The target is a phage protein from the Terrabacteria group, possibly a single domain of it.

Target sequence: MLTLIKLKEDEQVIIYEYIPEDDISNGKGSVTFNKKDAEVIDFSLSEIENEEYFMLYRNKSFSVVRDFIEKQEFPENYKIAWY

Starting minibinder: SHKKLKGLTAKDILEFLDRIYGPTLAEAIAKGKKSLAYEVLETFPQLEFMVKDLGAKAKSVEEFVKILERVVELWAKQFPDFPVRAYYEAFVNQ

Here is the predicted structure of the unmutated complex.
């Protein structure tokens, strides 16, 4: 489970926070993208990803936001489920 | 019987990772899913580093088996439509 919430959008930048396992106690992360070229500008890892080899939730958030930029659709929130 | 697991090394795990990387990337490209293809490209070096780092610290075959199982678990979570467990079974039964 992963929920993305839009924090900020302007002409050049899109910022989403992400909530691992929909549980705020896991610590929220964030991802910041350039809307023009879909390049990552910055990110902040969630608490449960700190010092991990693999940033599962950040990486999935990157993928989702790249899809948003490709479609040019930036929902206020978005939920992902793993099966 | 899982014969490969009885003598598992870091080199074997890196070989397995290569075996799942190519088909996962190819499937993403064939489906026209650019964000998924980027995800595969980002995941591979993270797991490669994990295998190398943990493998250098591993002192038993059992520890290498746990590293391989971790690779399978993480790949399955990241790429749920890719049949990584089928690749695992084929690999360990060689």
């Amino acid at each position: 489970m992963l929920t993305l919430i839009k924090l900020k959008e302007d002409e050049q930048v899109i910022i989403y926070e992400y909530i691992p396992e929909d549980d705020i106690s896991n610590g929220k992360g964030s991802v910041t993208f350039n809307k023009k070229d879909a390049e990552v500008i910055d990110f902040s890892l969630s608490e449960i990803e700190n010092e991990e080899y693999f940033m599962l939730y950040r990486n999935k958030s990157f993928s989702v936001v790249r899809d948003f930029i490709e479609k040019q659709e930036f929902p206020e929130n978005y939920k992902i489920a793993w099966y | 019987s899982h014969k490969k697991l009885k003598g598992l090394t870091a080199k074997d795990i890196l070989e397995f990772l290569d075996r799942i990387y190519g088909p996962t990337l190819a499937e993403a490209i064939a489906k026209g899913k650019k964000s998924l293809a980027y995800e595969v490209l980002e995941t591979f070096p993270q797991l490669e580093f994990m295998v190398k780092d943990l493998g250098a610290k591993a002192k038993s075959v059992e520890e290498f088996v746990k590293i391989l199982e971790r690779v399978v678990e993480l790949w399955a979570k990241q790429f749920p439509d890719f049949p990584v467990r089928a690749y695992y079974e084929a690999f360990v039964n060689q």

Every structure and binding outcome here is a computed prediction, and nothing has been measured.

Step 1. Do Y38L and F49K, in the binder's second helix, tend to improve or spoil predicted binding?

Result: They seem to do neither, so the starting sequence remains the working design. It has no reliable placement on the target, whereas the variant rests L38 against target R66 and K49 against target Y53.

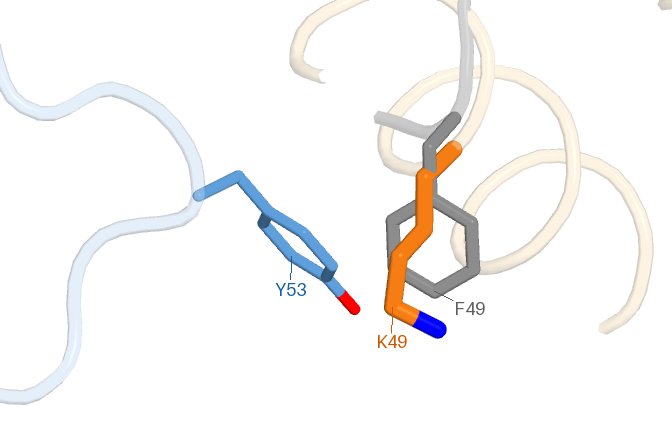
F49K beside target Y53, with the old side chain gray, the new one orange and the target blue. Only one of the repeated predictions is pictured each time, with dashes for its possible hydrogen bonds; the text goes by what most predictions agree on, which may be fewer bonds.

Step 2. Does predicted binding survive L54R (helix 2) and Q78N (helix 3) intact?

Result: No, it weakens. One change adds a charge and the other shortens an amide, but neither design docks convincingly, so contacts cannot explain the loss.

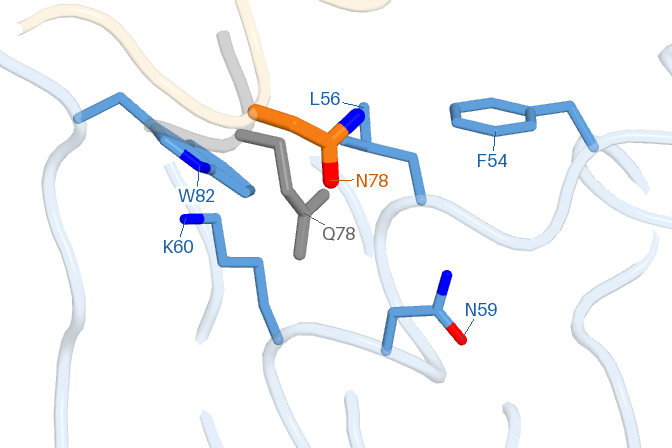
Q78N with target F54, L56 and N59.

Step 3. Do L36M and K57L, in helix 2, reduce the binder's modelled hold?

Result: Yes, the hold is reduced. A flexible methionine and a leucine in place of a charge leave the placement uncertain.

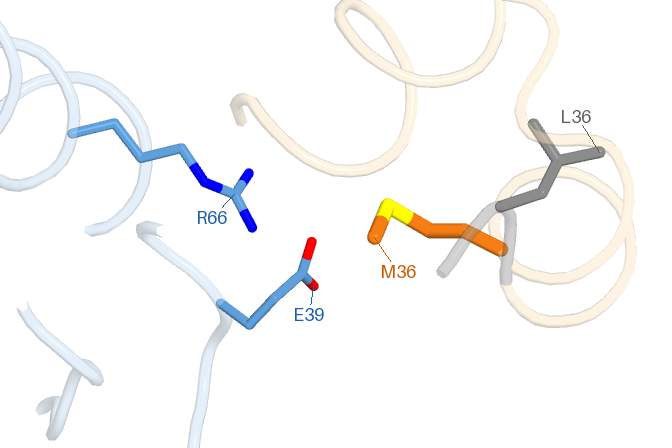
L36M with target E39 and R66, the old binder overlaid on the new pose.

Step 4. Are E39Q and L47E, in helix 2, expected to improve or spoil binding?

Result: They tend to spoil it. The pair moves a negative charge to a formerly hydrophobic position, with no dependable interface to show why that hurts.

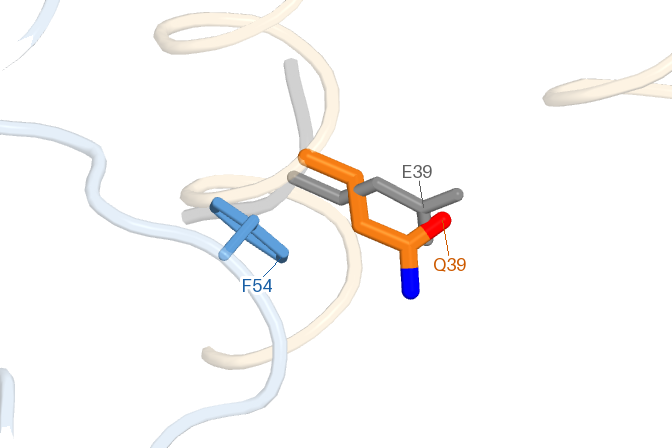
E39Q with target F54, the old binder overlaid on the new pose.

Step 5. Does computed binding come through L47H and Q78M intact?

Result: Yes, about intact, and the working design stays. Binder position 47 becomes more polar and 78 less so, without settling the pose.

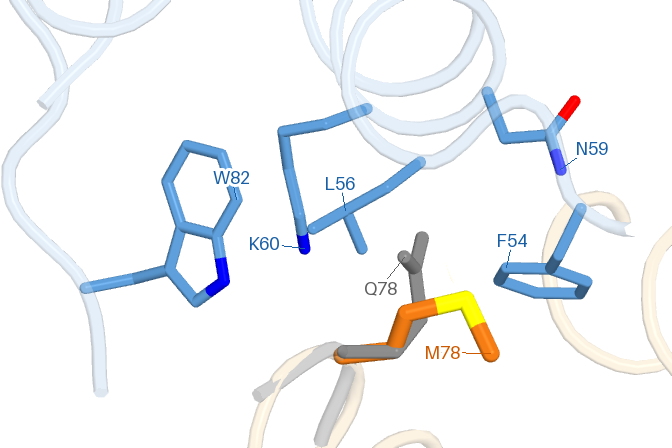
Q78M with target F54, L56 and N59.

Step 6. Do E39I and the loop change P80V loosen the predicted hold?

Result: Yes, it loosens. The binder gives up an acid and a rigid proline, but its docking is too uncertain to suggest a cause.

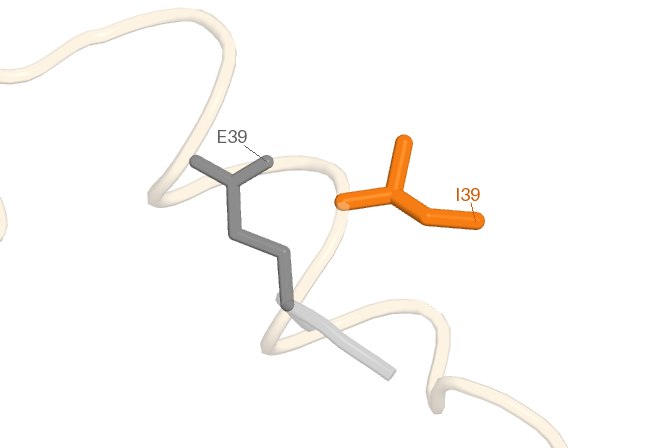
E39I, the old binder overlaid on the new pose, with no target residue close enough to draw.

Step 7. Do E42D and T43A, in helix 2, tend to help or harm modelled binding?

Result: They help greatly, and this becomes the working design. A defined interface appears, with D42 forming a salt bridge to target R66 and A43 lying against target F54. The smaller side chains may let the helix sit closer, though neither change is tested alone.

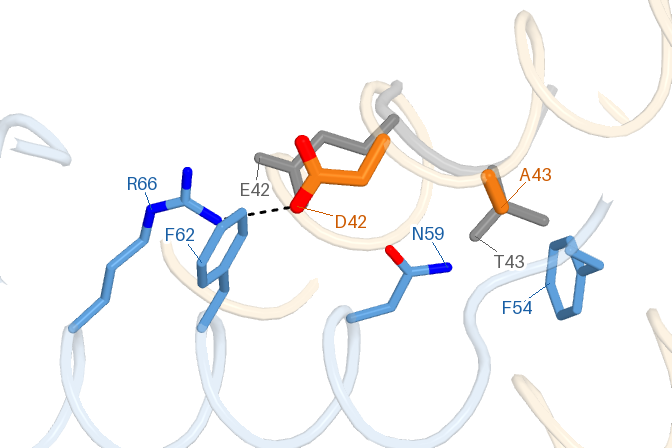
E42D and T43A with target F54, N59, F62 and R66.

Step 8. Does predicted binding withstand L54Q and K77D (helix 3)?

Result: No, it weakens sharply. Binder L54 touched target Y53, while binder K77 lay against target L56 and made a backbone hydrogen bond with target W82. The variant has no trustworthy pose, perhaps because glutamine and aspartate offer less nonpolar surface.

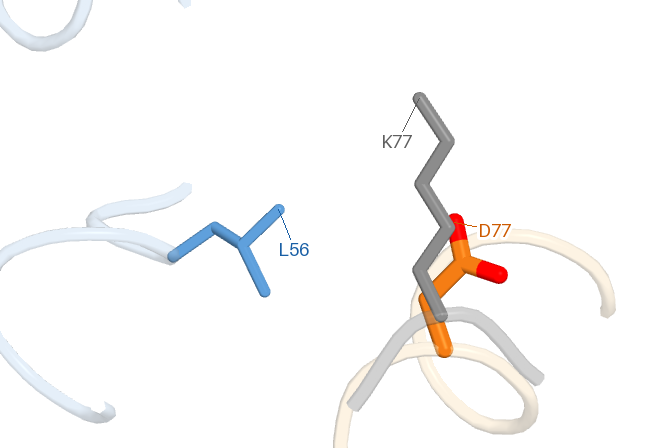
K77D beside target L56.

Step 9. Do Y38L and F49K, applied to the present working design, reduce the computed hold?

Result: No, it becomes firmer, and both changes are carried forward. Like the aromatic residues they replace, L38 meets target R66 and K49 meets target Y53. Binder E39 and Q78 gain contact with target N59, and binder Q46 with target M55. A pair that made little difference in step 1 may need a well-seated helix to be useful.

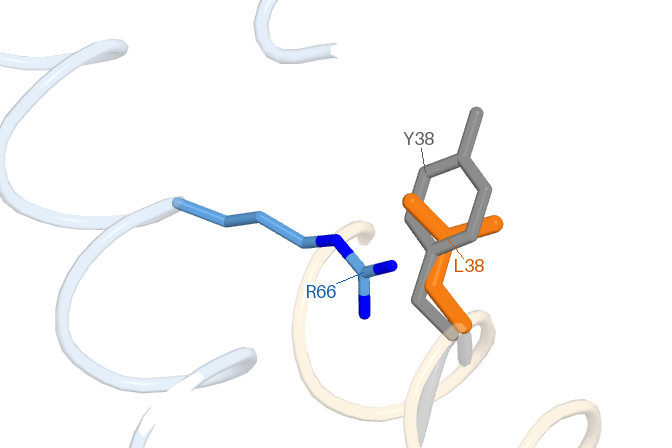
Y38L beside target R66.

Step 10. Are L54M and L74M (helix 3) predicted to improve or spoil binding?

Result: They seem to do neither, and the leucines stay. The methionines keep the same partners, target Y53 for position 54 and target F54 for position 74, suggesting that either hydrophobic side chain fits.

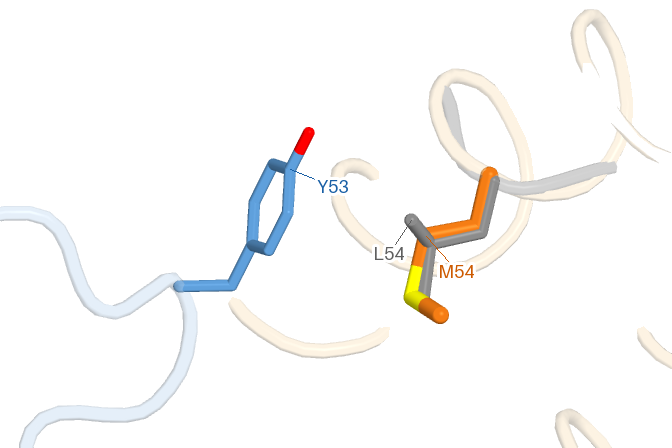
L54M beside target Y53.

Step 11. Does modelled binding survive S35A and D42E, in helix 2, intact?

Result: No, it weakens. A35 still touches target S63, but the serine's hydrogen bond to target D67 and backbone hydrogen bond with S63 are gone. E42 keeps the salt bridge to target R66, yet the binder loses some contact with target M55 and N59. The missing hydroxyl or the longer acid could be responsible.

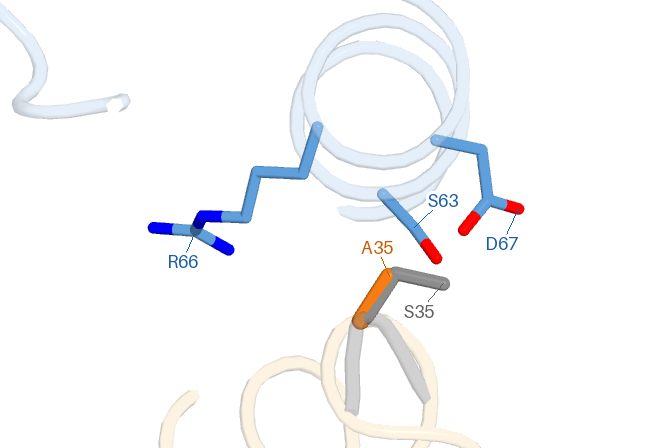
S35A with target S63, R66 and D67.

Step 12. Do K49R and D53E, in helix 2, reduce the expected hold?

Result: Yes, greatly. Both positions keep their charge and still touch target Y53, and E53 preserves the hydrogen bond to it. However, binder E39 and Q78 no longer nestle against target N59, so the larger side chains may shift the binder.

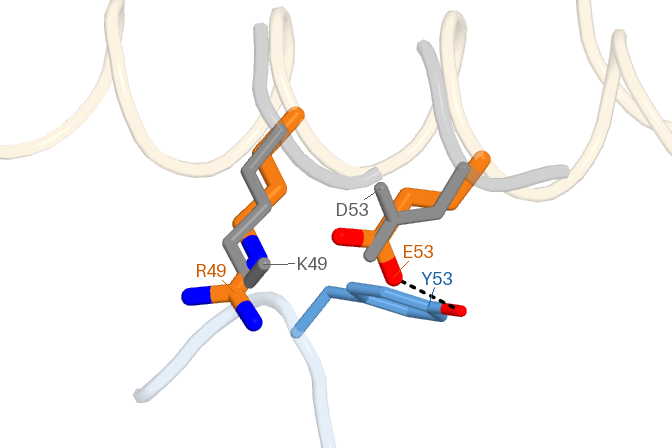
D53E and K49R around target Y53.

Step 13. Do L38T and Q78D tend to improve or spoil predicted binding?

Result: They spoil it badly. Binder L38 leaned on target R66, and binder Q78 fitted against target F54, L56 and N59, hydrogen bonding to the last. The variant cannot be placed reliably. Shorter side chains may not reach, and aspartate's charge probably suits that partly hydrophobic patch poorly.

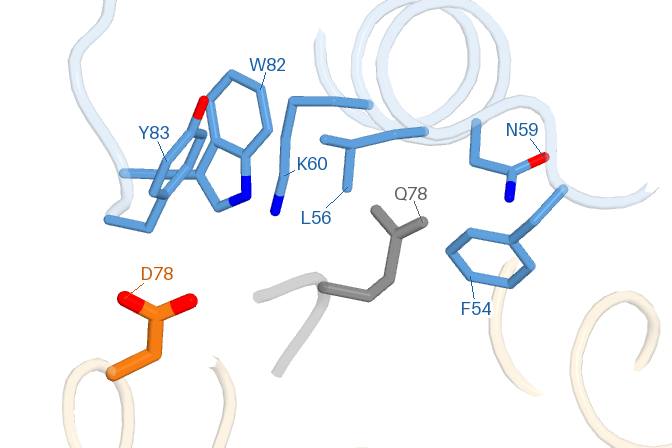
Q78D with target F54, L56 and N59, the variant overlaid on the earlier pose.

Step 14. Does computed binding survive L38Y and Q78Y intact?

Result: No, it falls steeply. Y38 only grazes target R66, which leucine lay against. Y78 keeps glutamine's neighbours, reaches target K60 and hydrogen bonds to the backbone of target N59 and K60. Meanwhile, binder S35 loses target S63 and binder E39 slips off target N59. The rings may gain local contacts at the expense of overall fit.

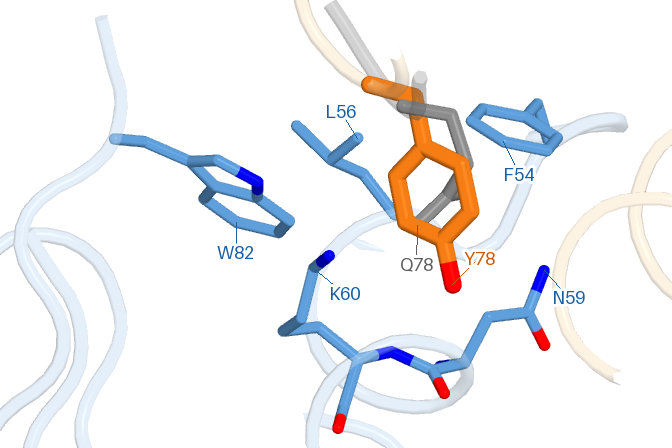
Q78Y with target F54, L56, N59 and K60.

Step 15. Do L47R and L54F loosen the modelled hold?

Result: Yes, by a lot. The leucines touched target F54 and Y53 respectively, and neither replacement keeps a consistent partner. Binder D42 picks up target R58 and F62, and binder I67 meets target Y53, but binder S35 and P80 lose target S63 and W82. The added charge or bulk seems to displace the binder.

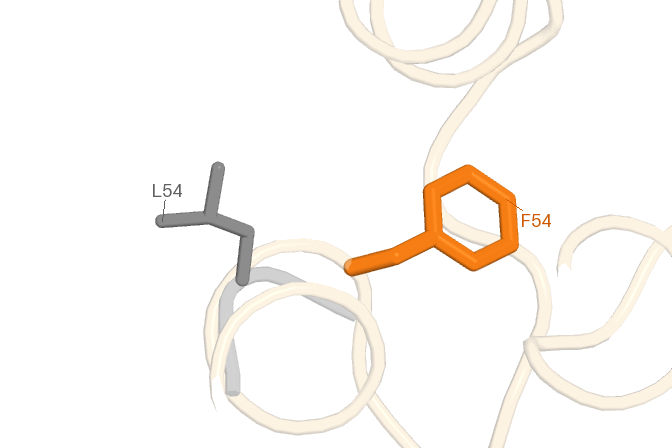
L54F, the old binder overlaid on the new pose, with no target residue close enough to draw.

Step 16. Are Q46A and D53N, in helix 2, expected to help or harm binding?

Result: They harm it severely. Binder Q46 lay against target F54 and M55, hydrogen bonding to the M55 backbone and to target N59, while binder D53 hydrogen bonded to target Y53. No convincing pose remains. Alanine cannot replace glutamine's bonds, although the lost charge at 53 may also matter.

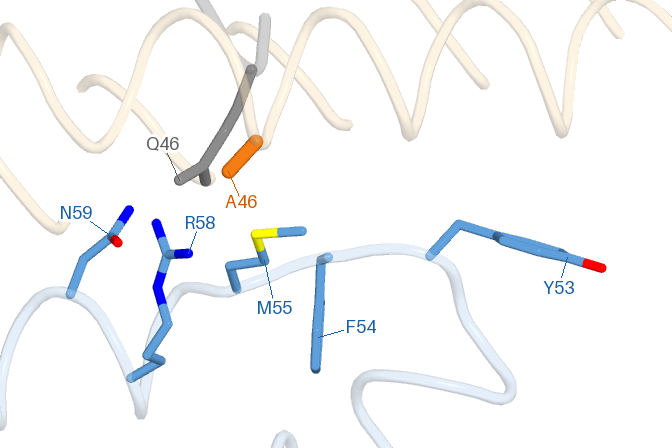
Q46A with target F54, M55 and N59.

Step 17. Does predicted binding come through L38A and K77R intact?

Result: No, it weakens greatly. A38 still touches target R66. R77 stays against target L56 and gains a salt bridge to target E21, but loses the backbone hydrogen bond with target W82. Contact with target M55 and N59 also thins, which the new bridge apparently cannot offset.

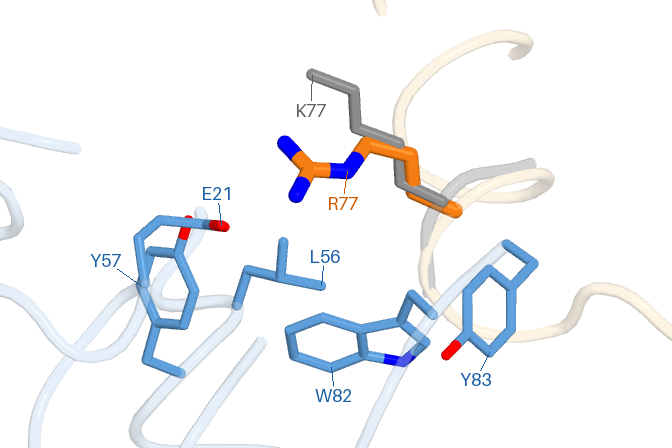
K77R with target E21, L56 and W82.

Step 18. Do E39S and K49R reduce the computed hold?

Result: Yes, sharply. Binder E39 lay along target N59, K60 and S63, with a salt bridge to K60, and serine keeps only the hydrogen bond to S63. R49 still meets target Y53, but binder S35 rearranges its bonding with S63 and binder Q78 leaves target L56. The lost bridge is a plausible cause, though K49R also features in step 12's decline.

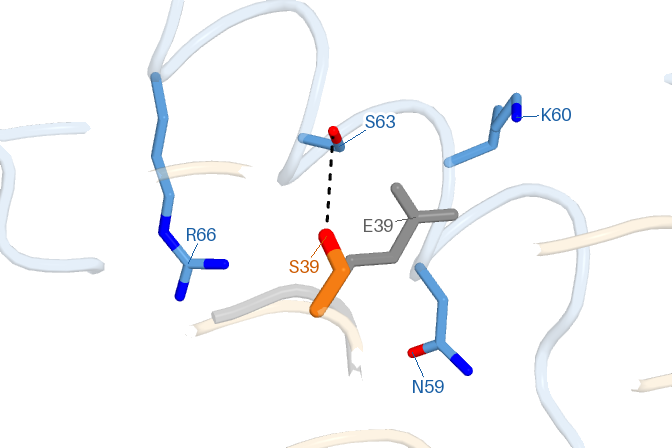
E39S with target N59, K60 and S63.

The best design overall comes from step 9 and carries Y38L, E42D, T43A and F49K. It has a confidently modelled interface and is predicted to bind far better than the start.

Final sequence: SHKKLKGLTAKDILEFLDRIYGPTLAEAIAKGKKSLALEVLDAFPQLEKMVKDLGAKAKSVEEFVKILERVVELWAKQFPDFPVRAYYEAFVNQ

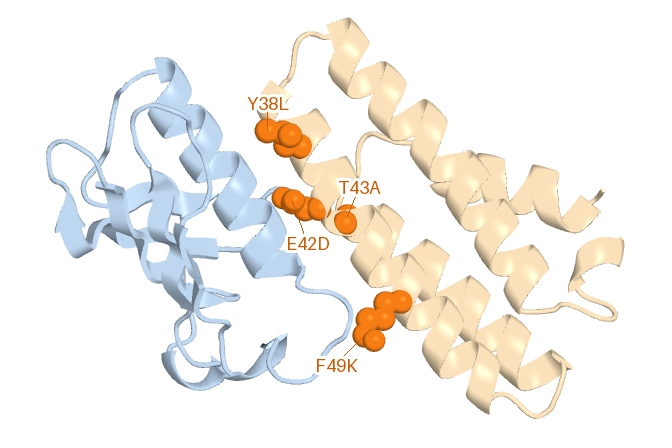
The final complex, target pale blue and binder pale orange, with side chains that differ from the start as orange spheres.

For this target, the predictions favor a binder whose second helix combines polar pairing with compact hydrophobic contacts. On the polar side, they favor binder S35 against target S63 and D67, E39 against target K60, and D42 and L38 against target R66. Binder Q46 and Q78 supply amides that hydrogen bond to target N59 while flanking target F54.

Around target F54, the favored binder residues are a small A43 and aliphatic L47 and L74. Around target Y53, they are K49, M50, D53 and L54, and methionine is tolerated at 54 and 74. Binder K77 and P80 complete the interface at target L56 and W82.

Because changes come in pairs, individual blame is uncertain. Still, the predictions argue against enlarging binder positions 49 and 53, trimming 38, 39 or 46, putting a charge at 47, or replacing L54, K77 or Q78 with something much bulkier or differently charged. A new contact counts for little when the rest of the interface slips.